# An antibody Fv against a Roseivivax AraC family regulator

## The starting interface

The starting design was an antibody Fv that sat across the end of a helix, and the adjoining loops, of an AraC family transcriptional regulator from Roseivivax.

Target sequence, possibly a single domain: MPPSTGVLVVEDEPIIALDMSCELRLAGWGVVGPALSLDHARRLLLNEGFRVALLDVNVGDETSFDFARACRSEGIAVIFMTGYSRAILPEDLADSVLLRKPVQMSELRAALAG

Starting Fv: VH: EVQLQQSGPVLVKPGASVKISCKASGYTFTAAFMHWVRQSNGKSLEWIGRINPVTDVTSYKHNFKDKASLTVDKSSSTAYMELHSLTSEDSAVYYCARGPIDYWGQGTTLTVSS VL: QAVVTQESALTTSPGETVTLTCRSSTGAITTGNEVNWVQEKPDHLFTGLIAGTSNRVPGVPARFSGSLIGDKAALTITGAQTEDEAIYFCALISLSETVFGGGTKLTVL

Backbone model:
């Protein structure tokens, strides 16, 4: 299914954000952002359409948890990326899809397909 | 070259419902929210609501929650607003506007008259 | 219950710089807010000017700029032109609602 809809990428490390965006585009996904900050991500959420938000757990000096909750209220699926275990997620987000860093493209594609 | 083309003027009796269309072109329809705004007699603008065209999640100004229903048809790149239980106070010009509220439709004049 | 307040009318002359303001009843407008500016010309012609508080919509003349001044959002027209005579609305945008100001009628004489 060629997605006409975008995947939002929120990742504060620019090289990682660019690499993920390029891989997603090659796989046929539209990319919203990427956003290097949660401020930028929040502006995109207000104005842009996307189906999935791919979120680093830590972005700058903040966690992405409140942003994830806002995405869920919009019907947007959330996928977290982290180097830590699932135990870092709050209870209301504990059943979220989580990808271990470094994120492999095969795992990302499987998560987006589900 | 972004265009939002709205359906033509409508004259109806009190108690009726009407459905106004907004056909989008010149951009990827699902990339932006669609907002609906009315301008009544005088110069004030009232925000009615908006729809996320990817997730179909809507948000309405409180006084329009029972008045308006927003939908989209992705296959035709068309947004719709249905207005219910019309009264003479609903007579206005109704606009669709793309997020970030940068391009506007030409307006649809609604006249509710006995 | 937010109320967004704008000057009801301003008069300027061609070549002058004029600043329109936008204030929220709920507190200071900050970099965490989204403020957009829209122009209404005769016969209900609406055009977006500024999005994201300061970002000019593509195709909008460079004389239009958006900013924050103190606790308000501002639209500045540097070197106003006669075709800038219009009504200008600001909009305060959030995920749950958008609130328009009452509009400022700008006269260019």
């Amino acid at each position: 299914m060629p997605p006409s809809t975008g995947v939002l990428v929120v990742e504060d490390e620019p090289i990682i954000a660019l690499d993920m965006s390029c891989e997603l585009r090659l796989a046929g996904w539209g990319v919203v952002g990427p956003a290097l900050s949660l401020d930028h991500a929040r502006r995109l959420l207000l104005n842009e359409g996307f189906r999935v938000a791919l979120l680093d757990v830590n972005v700058g000096d903040e966690t992405s948890f409140d942003f994830a909750r806002a995405c869920r209220s919009e019907g947007i699926a959330v996928i977290f990326m982290t180097g830590y275990s699932r135990a870092i997620l709050p209870e209301d987000l504990a059943d979220s899809v989580l990808l271990r860093k470094p994120v492999q493209m095969s795992e990302l594609r499987a998560a987006l397909a589900g | 070259e972004v265009q939002l083309q709205q359906s033509g003027p409508v004259l109806v009796k009190p108690g009726a419902s009407v459905k106004i269309s907004c056909k989008a072109s010149g951009y990827t329809f699902t990339a932006a929210f669609m907002h609906w705004v009315r301008q009544s007699n005088g110069k004030s603008l009232e925000w009615i609501g908006r729809i996320n065209p990817v997730t179909d999640v809507t948000s309405y100004k409180h006084n329009f929650k029972d008045k308006a229903s927003l939908t989209v048809d992705k296959s035709s790149s068309t947004a719709y607003m249905e207005l219910h239980s019309l009264t003479s106070e609903d007579s206005a010009v109704y606009y669709c506007a793309r997020g970030p509220i940068d391009y506007w439709g030409q307006g649809t004049t609604l006249t509710v008259s006995s | 219950q937010a109320v967004v307040t704008q000057e009801s009318a301003l008069t300027t002359s061609p070549g002058e710089t004029v600043t329109l303001t936008c204030r929220s009843s709920t507190g200071a407008i900050t970099t965490g807010n989204e403020v957009n500016w829209v122009q209404e010309k005769p016969d209900h012609l609406f055009t977006g000017l500024i999005a994201g508080t300061s970002n000019r919509v593509p195709g909008v003349p460079a004389r239009f700029s958006g900013s924050l001044i103190g606790d308000k959002a501002a639209l500045t027209i540097t070197g106003a032109q006669t075709e800038d005579e219009a009504i200008y609305f600001c909009a305060l945008i959030s995920l749950s609602e958008t609130v328009f100001g009452g509009g400022t009628k700008l006269t260019v004489l």

All structures and binding effects here were computational predictions, and nothing was measured experimentally. Binder residues carry H: or L: for the heavy or light chain and are numbered sequentially along each chain. Unprefixed residues belong to the target.

In CDR-H1, H:A31 and H:F33 made backbone-to-backbone hydrogen bonds with G49 and N47. The helical L46 lay against H:F33, L:E34 and L:L95, while H:P100 rested on N47. CDR-H2 covered G49 to R51 and gathered around E74, which formed a salt bridge with H:R50. Each trial was compared with the baseline, the best design up to that point.

## CDR-H1 and the helix bearing L46

Trial 1 combined H:A31K and H:F33A, which pushed predicted binding downward. Both CDR-H1 positions kept their backbone hydrogen bonds, but alanine gave up the phenyl ring's contact with L46, and H:N52 lost its hydrogen bond to E74. L:I93 moved against L46, apparently without making up the loss.

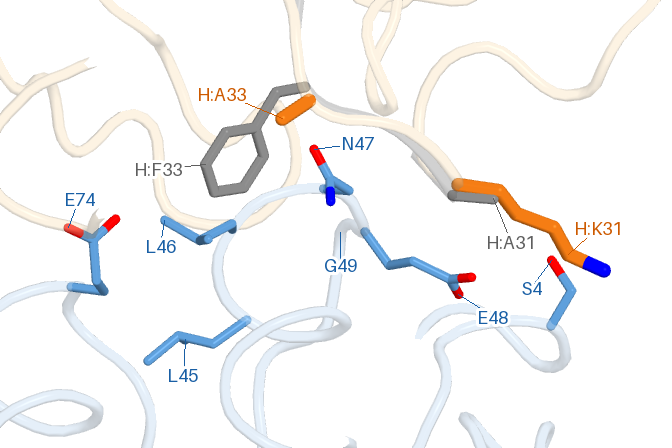
H:F33A and H:A31K near L46, N47 and G49, with old side chains in gray, new ones in orange and target residues in blue. The close-ups each come from a single predicted structure, whose polar contacts are dashed; the discussion ignores those that don't recur across predictions.

By the model's reckoning, the trial 2 variant, with H:T28S, H:A31L and L:L95Q, was a far weaker binder than the baseline. It could not be placed reliably on the target, so contacts offered no explanation. One possibility was that polar glutamine poorly replaced the CDR-L3 leucine that had covered L45 and L46.

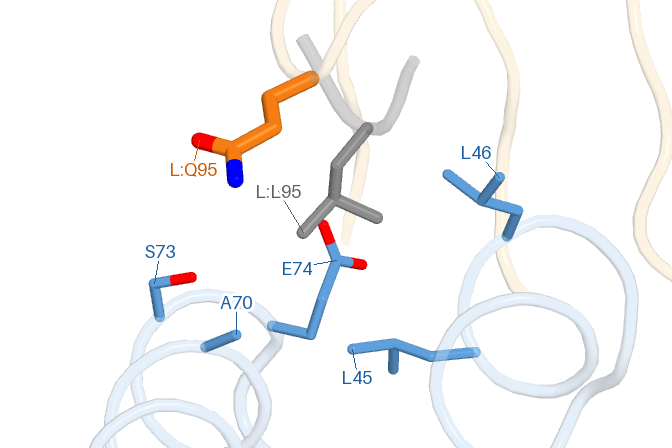
L:L95Q near L45, L46 and E74, with the variant laid onto the earlier design's pose.

For H:F33D with H:V57Y in trial 3, the prediction was greatly weakened binding. The binding geometry was again uncertain. Aspartate would have put negative charge near E48 and E74, while tyrosine would have added bulk where the CDR-H2 valine touched E74.

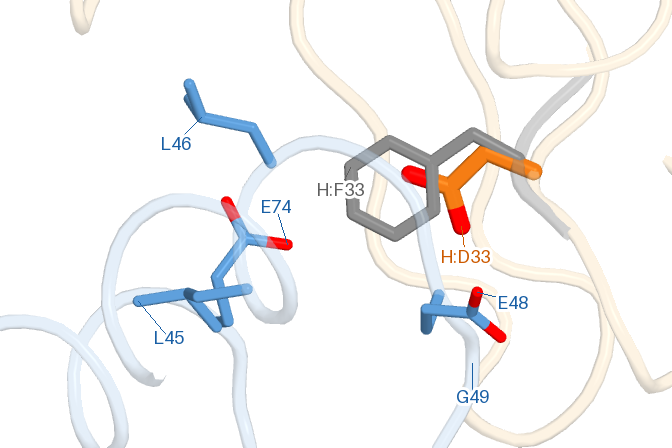
H:F33D near L46, E48 and E74, with the variant superimposed on the earlier design's pose.

When the binder carried H:A31S and L:E34F in trial 4, its predicted affinity rose. Serine preserved the backbone bond to G49. In CDR-L1, phenylalanine gave up glutamate's hydrogen bond to N47 but lay against R43, L46 and N47. A ring suits both a leucine and the long arm of an arginine, making it the likelier contributor, though it was not tested alone. Both substitutions entered the baseline.

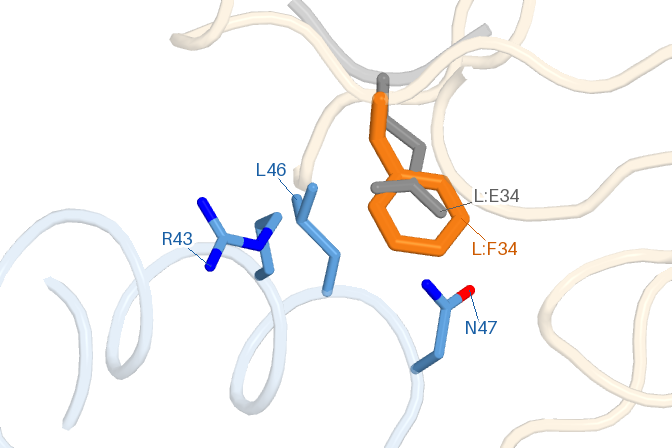
L:E34F beside R43, L46 and N47.

Trial 5 evaluated H:A32K, H:F33K and H:V54Q, which together helped predicted binding. Where alanine had only grazed the target, H:K32 formed a salt bridge with E48. H:K33 lost the ring's contact with L46 but kept the N47 backbone bond, adding a salt bridge to E74 and a hydrogen bond to the L45 backbone.

In CDR-H2, H:Q54 retained valine's packing and reached the backbones of S4 and G6. Nearby, H:N52 switched its hydrogen bond from E74 to the F50 backbone, and H:H35 gained one to N47. Charge complementarity plausibly contributed, although the individual effects were not separated. All three substitutions were carried forward.

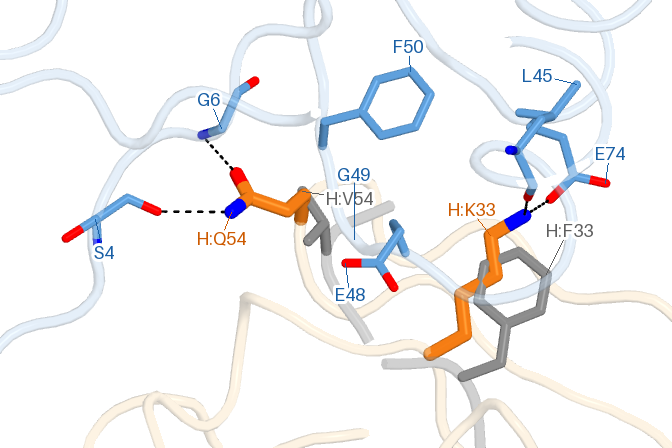
H:V54Q and H:F33K among S4, G6, L45 and E74.

## The surroundings of N47 and R43

In trial 6, H:G99T, L:G52L and L:I93T drove predicted binding sharply downward. The CDR-H3 threonine hydrogen-bonded to the N47 backbone, L:L52 reached R43, and L:T93 kept only the L46 side of isoleucine's packing. Meanwhile, H:K33 and H:H35 lost their hydrogen bonds to N47. The branched threonine at H:99 may have disrupted a better arrangement than it created.

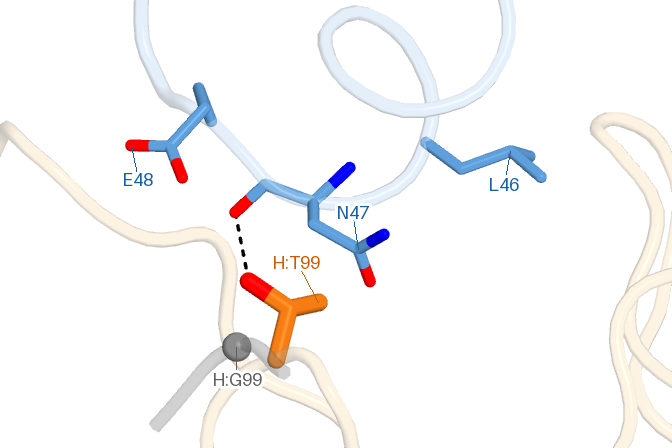
H:G99T beside L46, N47 and E48.

The trial 7 variant, carrying H:G99A, H:P100I and L:I93A, was modelled as a weaker binder than the baseline. H:A99 settled against N47 and H:I100 extended to L46, but L:A93 gave up most of isoleucine's contact with those residues, and the H:H35 bond to N47 disappeared. Losing proline's rigidity or the light-chain packing could have outweighed the new contacts.

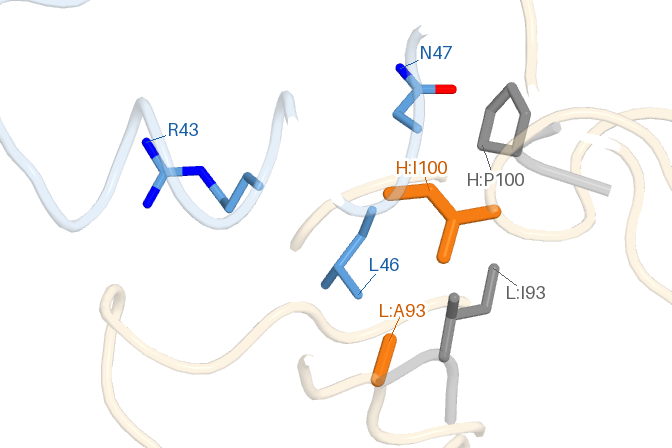
H:P100I and L:I93A near R43, L46 and N47.

For L:T31E, L:G32Q and L:S94A in trial 8, predicted binding was essentially unchanged, and the baseline stood. Glutamate lost the backbone-mediated hydrogen bond to R43 without forming a salt bridge. Glutamine merely brushed D39, and alanine, like serine, hardly reached L46. These positions appeared peripheral.

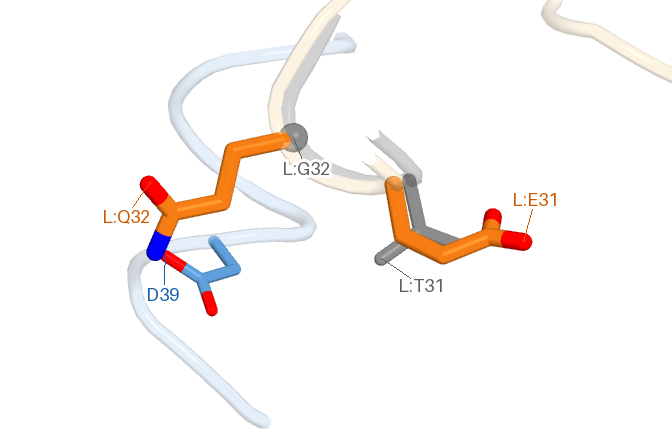
L:T31E and L:G32Q, shown with D39.

## CDR-H2 and the light-chain contacts

With H:T55F alone in trial 9, predicted affinity fell steeply. Phenylalanine still lay against R51, G75 and I76, but lacked threonine's hydrogen bond to the E74 backbone. The neighboring H:Q54 also lost its bond to S4, and more distant bonds to N47 and R43 disappeared. The site seemed to need a compact side chain that could both pack and hydrogen-bond.

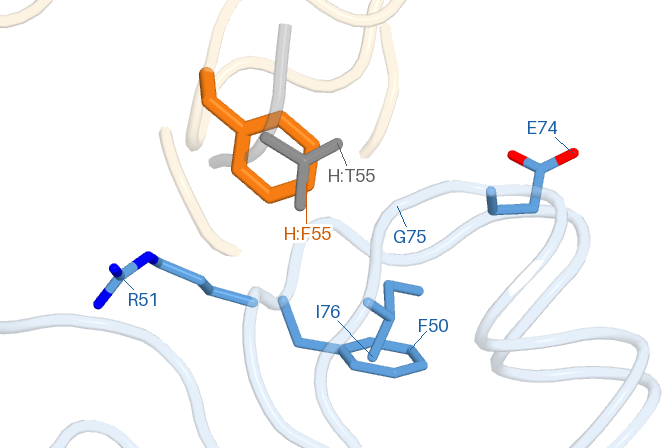
H:T55F beside R51, E74, G75 and I76.

Trial 10 tested L:F34D, L:S94K and L:L95V, which hurt predicted binding. Aspartate touched R43 and hydrogen-bonded to N47, but left L46. The shorter valine kept L46 while losing L45 and E74, and lysine remained marginal. Reduced nonpolar cover over the target's leucines was a plausible cause.

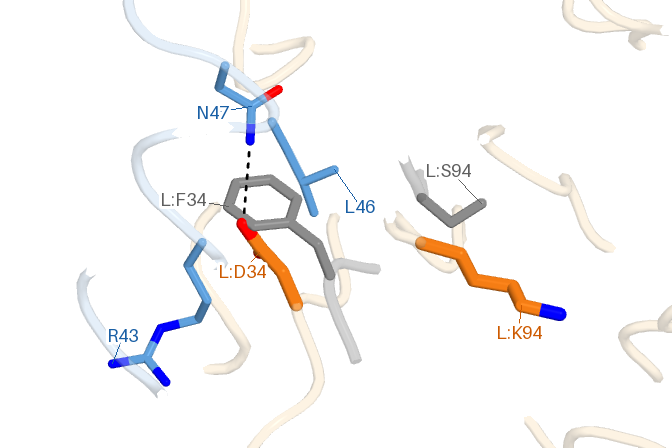
L:F34D and L:S94K near R43, L46 and N47.

H:Q54R and L:L95I, in trial 11, sent predicted binding far downward. Arginine made hydrogen bonds along the S4 and G49 backbones but lost glutamine's bond to G6. It also brought positive charge toward R51, which had already lain near H:K74 in the starting design. Isoleucine kept L45 and L46 but lost E74. Either repulsion or altered shape could have been responsible.

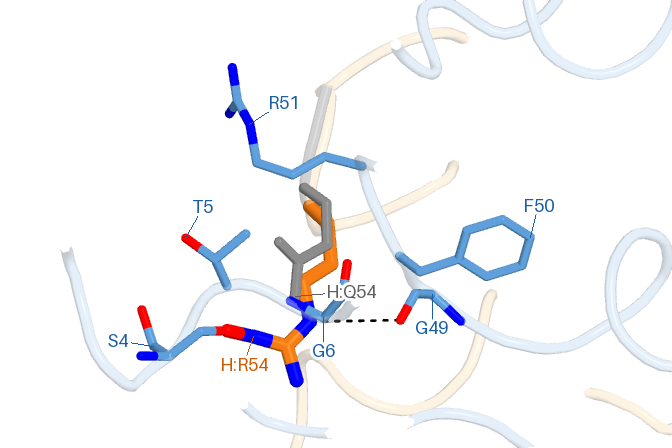
H:Q54R among S4, G6, G49 and R51.

## CDR-H3 and the neighboring heavy-chain loops

The trial 12 variant, H:G99A alone, was computed to be a stronger binder than the baseline. The added methyl group packed against N47, which glycine had scarcely touched. H:K33 gained contact with L46, while L:I93 drew away from it and H:H35 lost its bond to N47. Alanine probably filled a small gap and may have stiffened the loop. It joined the baseline, and its effect suggested that trial 7 had suffered from the accompanying substitutions.

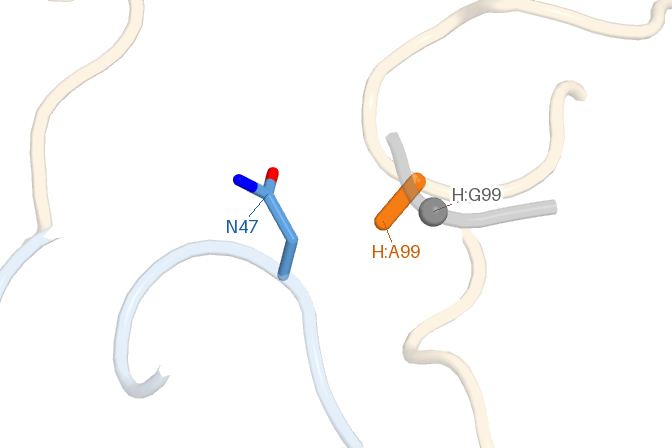
H:G99A beside N47.

For H:K32F with H:A99Y in trial 13, the model predicted much weaker binding and found no dependable placement. Phenylalanine could not reproduce the salt bridge to E48, and tyrosine may have been too large for the space beside N47, but neither explanation could be checked against contacts.

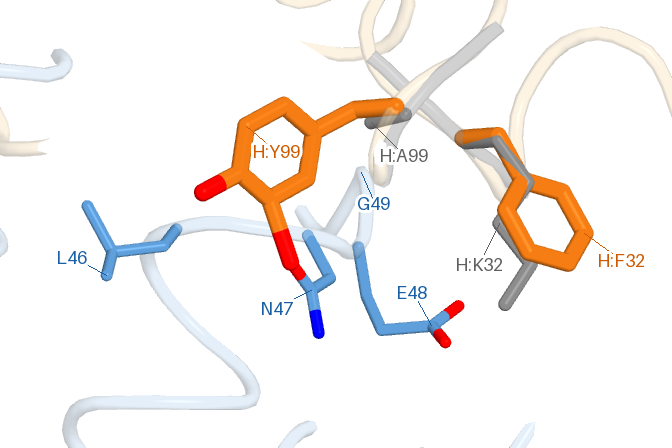
H:K32F and H:A99Y near N47, E48 and G49.

When the binder carried H:T55S and L:S94V in trial 14, its expected affinity dropped greatly. Serine retained a hydroxyl, yet lost the E74 backbone bond and most of the packing. Valine made no consistent contact, and its neighbor L:L95 came away from L45 and L46. Threonine's methyl group may have held its hydroxyl in position, although the CDR-L3 disturbance could also have mattered.

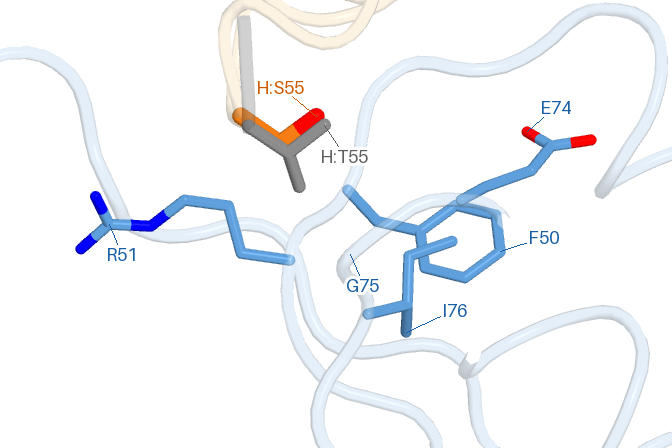
H:T55S near R51, E74, G75 and I76.

Trial 15 evaluated H:Q54V and H:A99L, which badly hurt predicted binding. Valine still covered G49, F50 and R51 but could not hydrogen-bond to G6. Leucine, like alanine, packed only against N47, while H:K33 lost L46 and H:T55 lost I76. Along with threonine and tyrosine, it hinted at limited room at H:99, though none of these was tested alone.

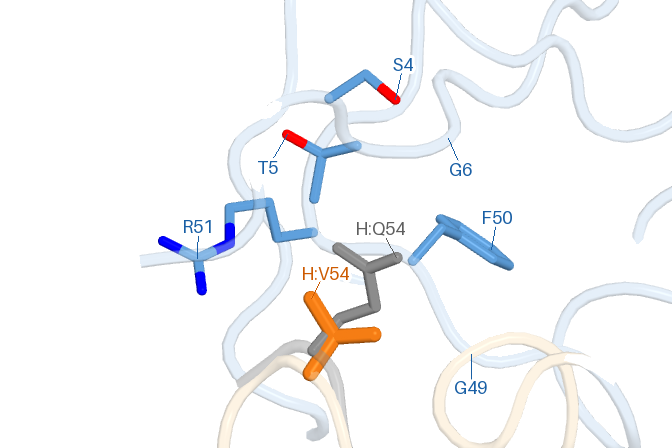
H:Q54V near G6, G49, F50 and R51.

## The E74 region and the interface rim

In trial 16, H:V57N and L:I93E left predicted binding about where it was, and neither was retained. Asparagine rested on E74 as valine had, and glutamate made fuller contact with L46 than isoleucine. The salt bridge from H:R50 to E74 disappeared, suggesting that it was dispensable in this setting or that its loss was offset.

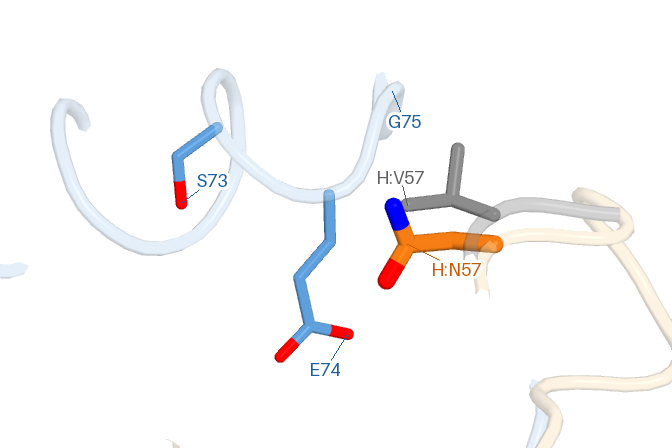
H:V57N beside S73, E74 and G75.

By the model's estimate, H:K33R with H:T55H made a weaker binder in trial 17. Arginine kept the E74 salt bridge and the L45 and N47 bonds and added a bond to the E48 backbone, but lost packing on L46 and E48. Histidine bonded to the backbone of G75 instead of E74 and no longer packed against G75 or I76. Preserving charge and hydrogen bonding apparently did not ensure a close fit.

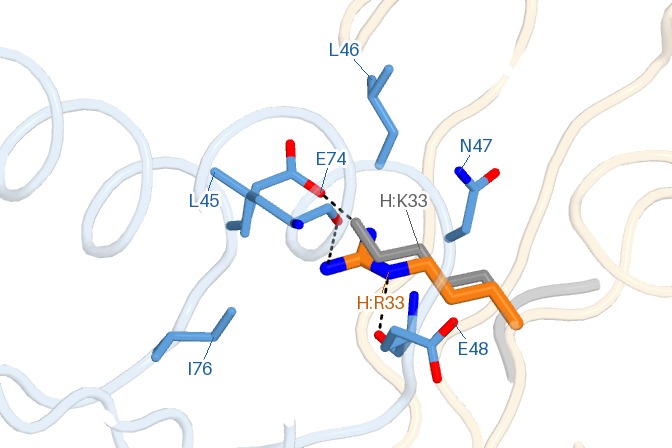
H:K33R among L45, N47, E48 and E74.

For H:S31N and L:T31Y in trial 18, predicted binding held roughly steady, and the baseline was kept. Asparagine maintained the G49 bond, which required only main-chain atoms. Tyrosine, like threonine in this baseline, only skimmed R43.

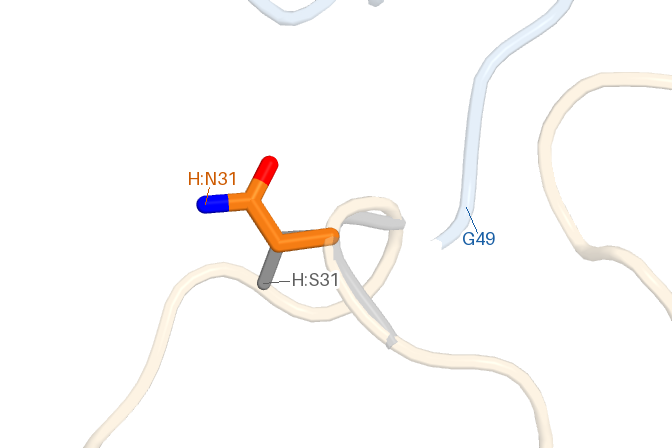
H:S31N beside G49.

## The complete interface

The best design was that of trial 12, which carried H:A31S, H:A32K, H:F33K, H:V54Q, H:G99A and L:E34F. It was predicted to bind far better than the starting design, with a confidently modelled interface.

Final Fv: VH: EVQLQQSGPVLVKPGASVKISCKASGYTFTSKKMHWVRQSNGKSLEWIGRINPQTDVTSYKHNFKDKASLTVDKSSSTAYMELHSLTSEDSAVYYCARAPIDYWGQGTTLTVSS VL: QAVVTQESALTTSPGETVTLTCRSSTGAITTGNFVNWVQEKPDHLFTGLIAGTSNRVPGVPARFSGSLIGDKAALTITGAQTEDEAIYFCALISLSETVFGGGTKLTVL

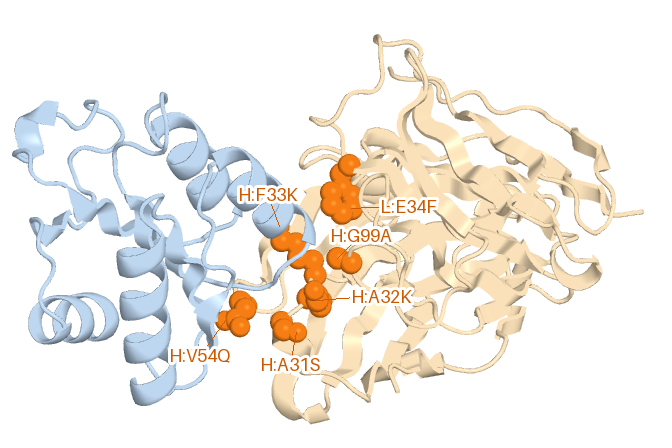
The final complex, with the target in pale blue, the binder in pale orange and side chains that differ from the start as orange spheres.

The predictions favored a CDR-H1 whose backbone paired with N47 and G49, with lysines at H:32 and H:33 meeting E48 and E74. In CDR-H2, they favored neutral polar side chains that both packed and bonded to the target backbone: glutamine at H:54 for G6, and threonine at H:55 for E74. N47 was best matched by alanine at H:99, beside H:P100. The patch of R43, L45 and L46 suited nonpolar cover from phenylalanine at L:34 and leucine at L:95. The rim positions L:31 and L:32, along with H:57, appeared more tolerant.

The clearest change to avoid was a bulky ring at H:55. On the evidence of combined substitutions, the predictions also disfavored other replacements of that threonine, anything larger than alanine at H:99, loss of the CDR-H1 lysines, acid at H:33, arginine at H:54, and reduced cover over the target's leucines.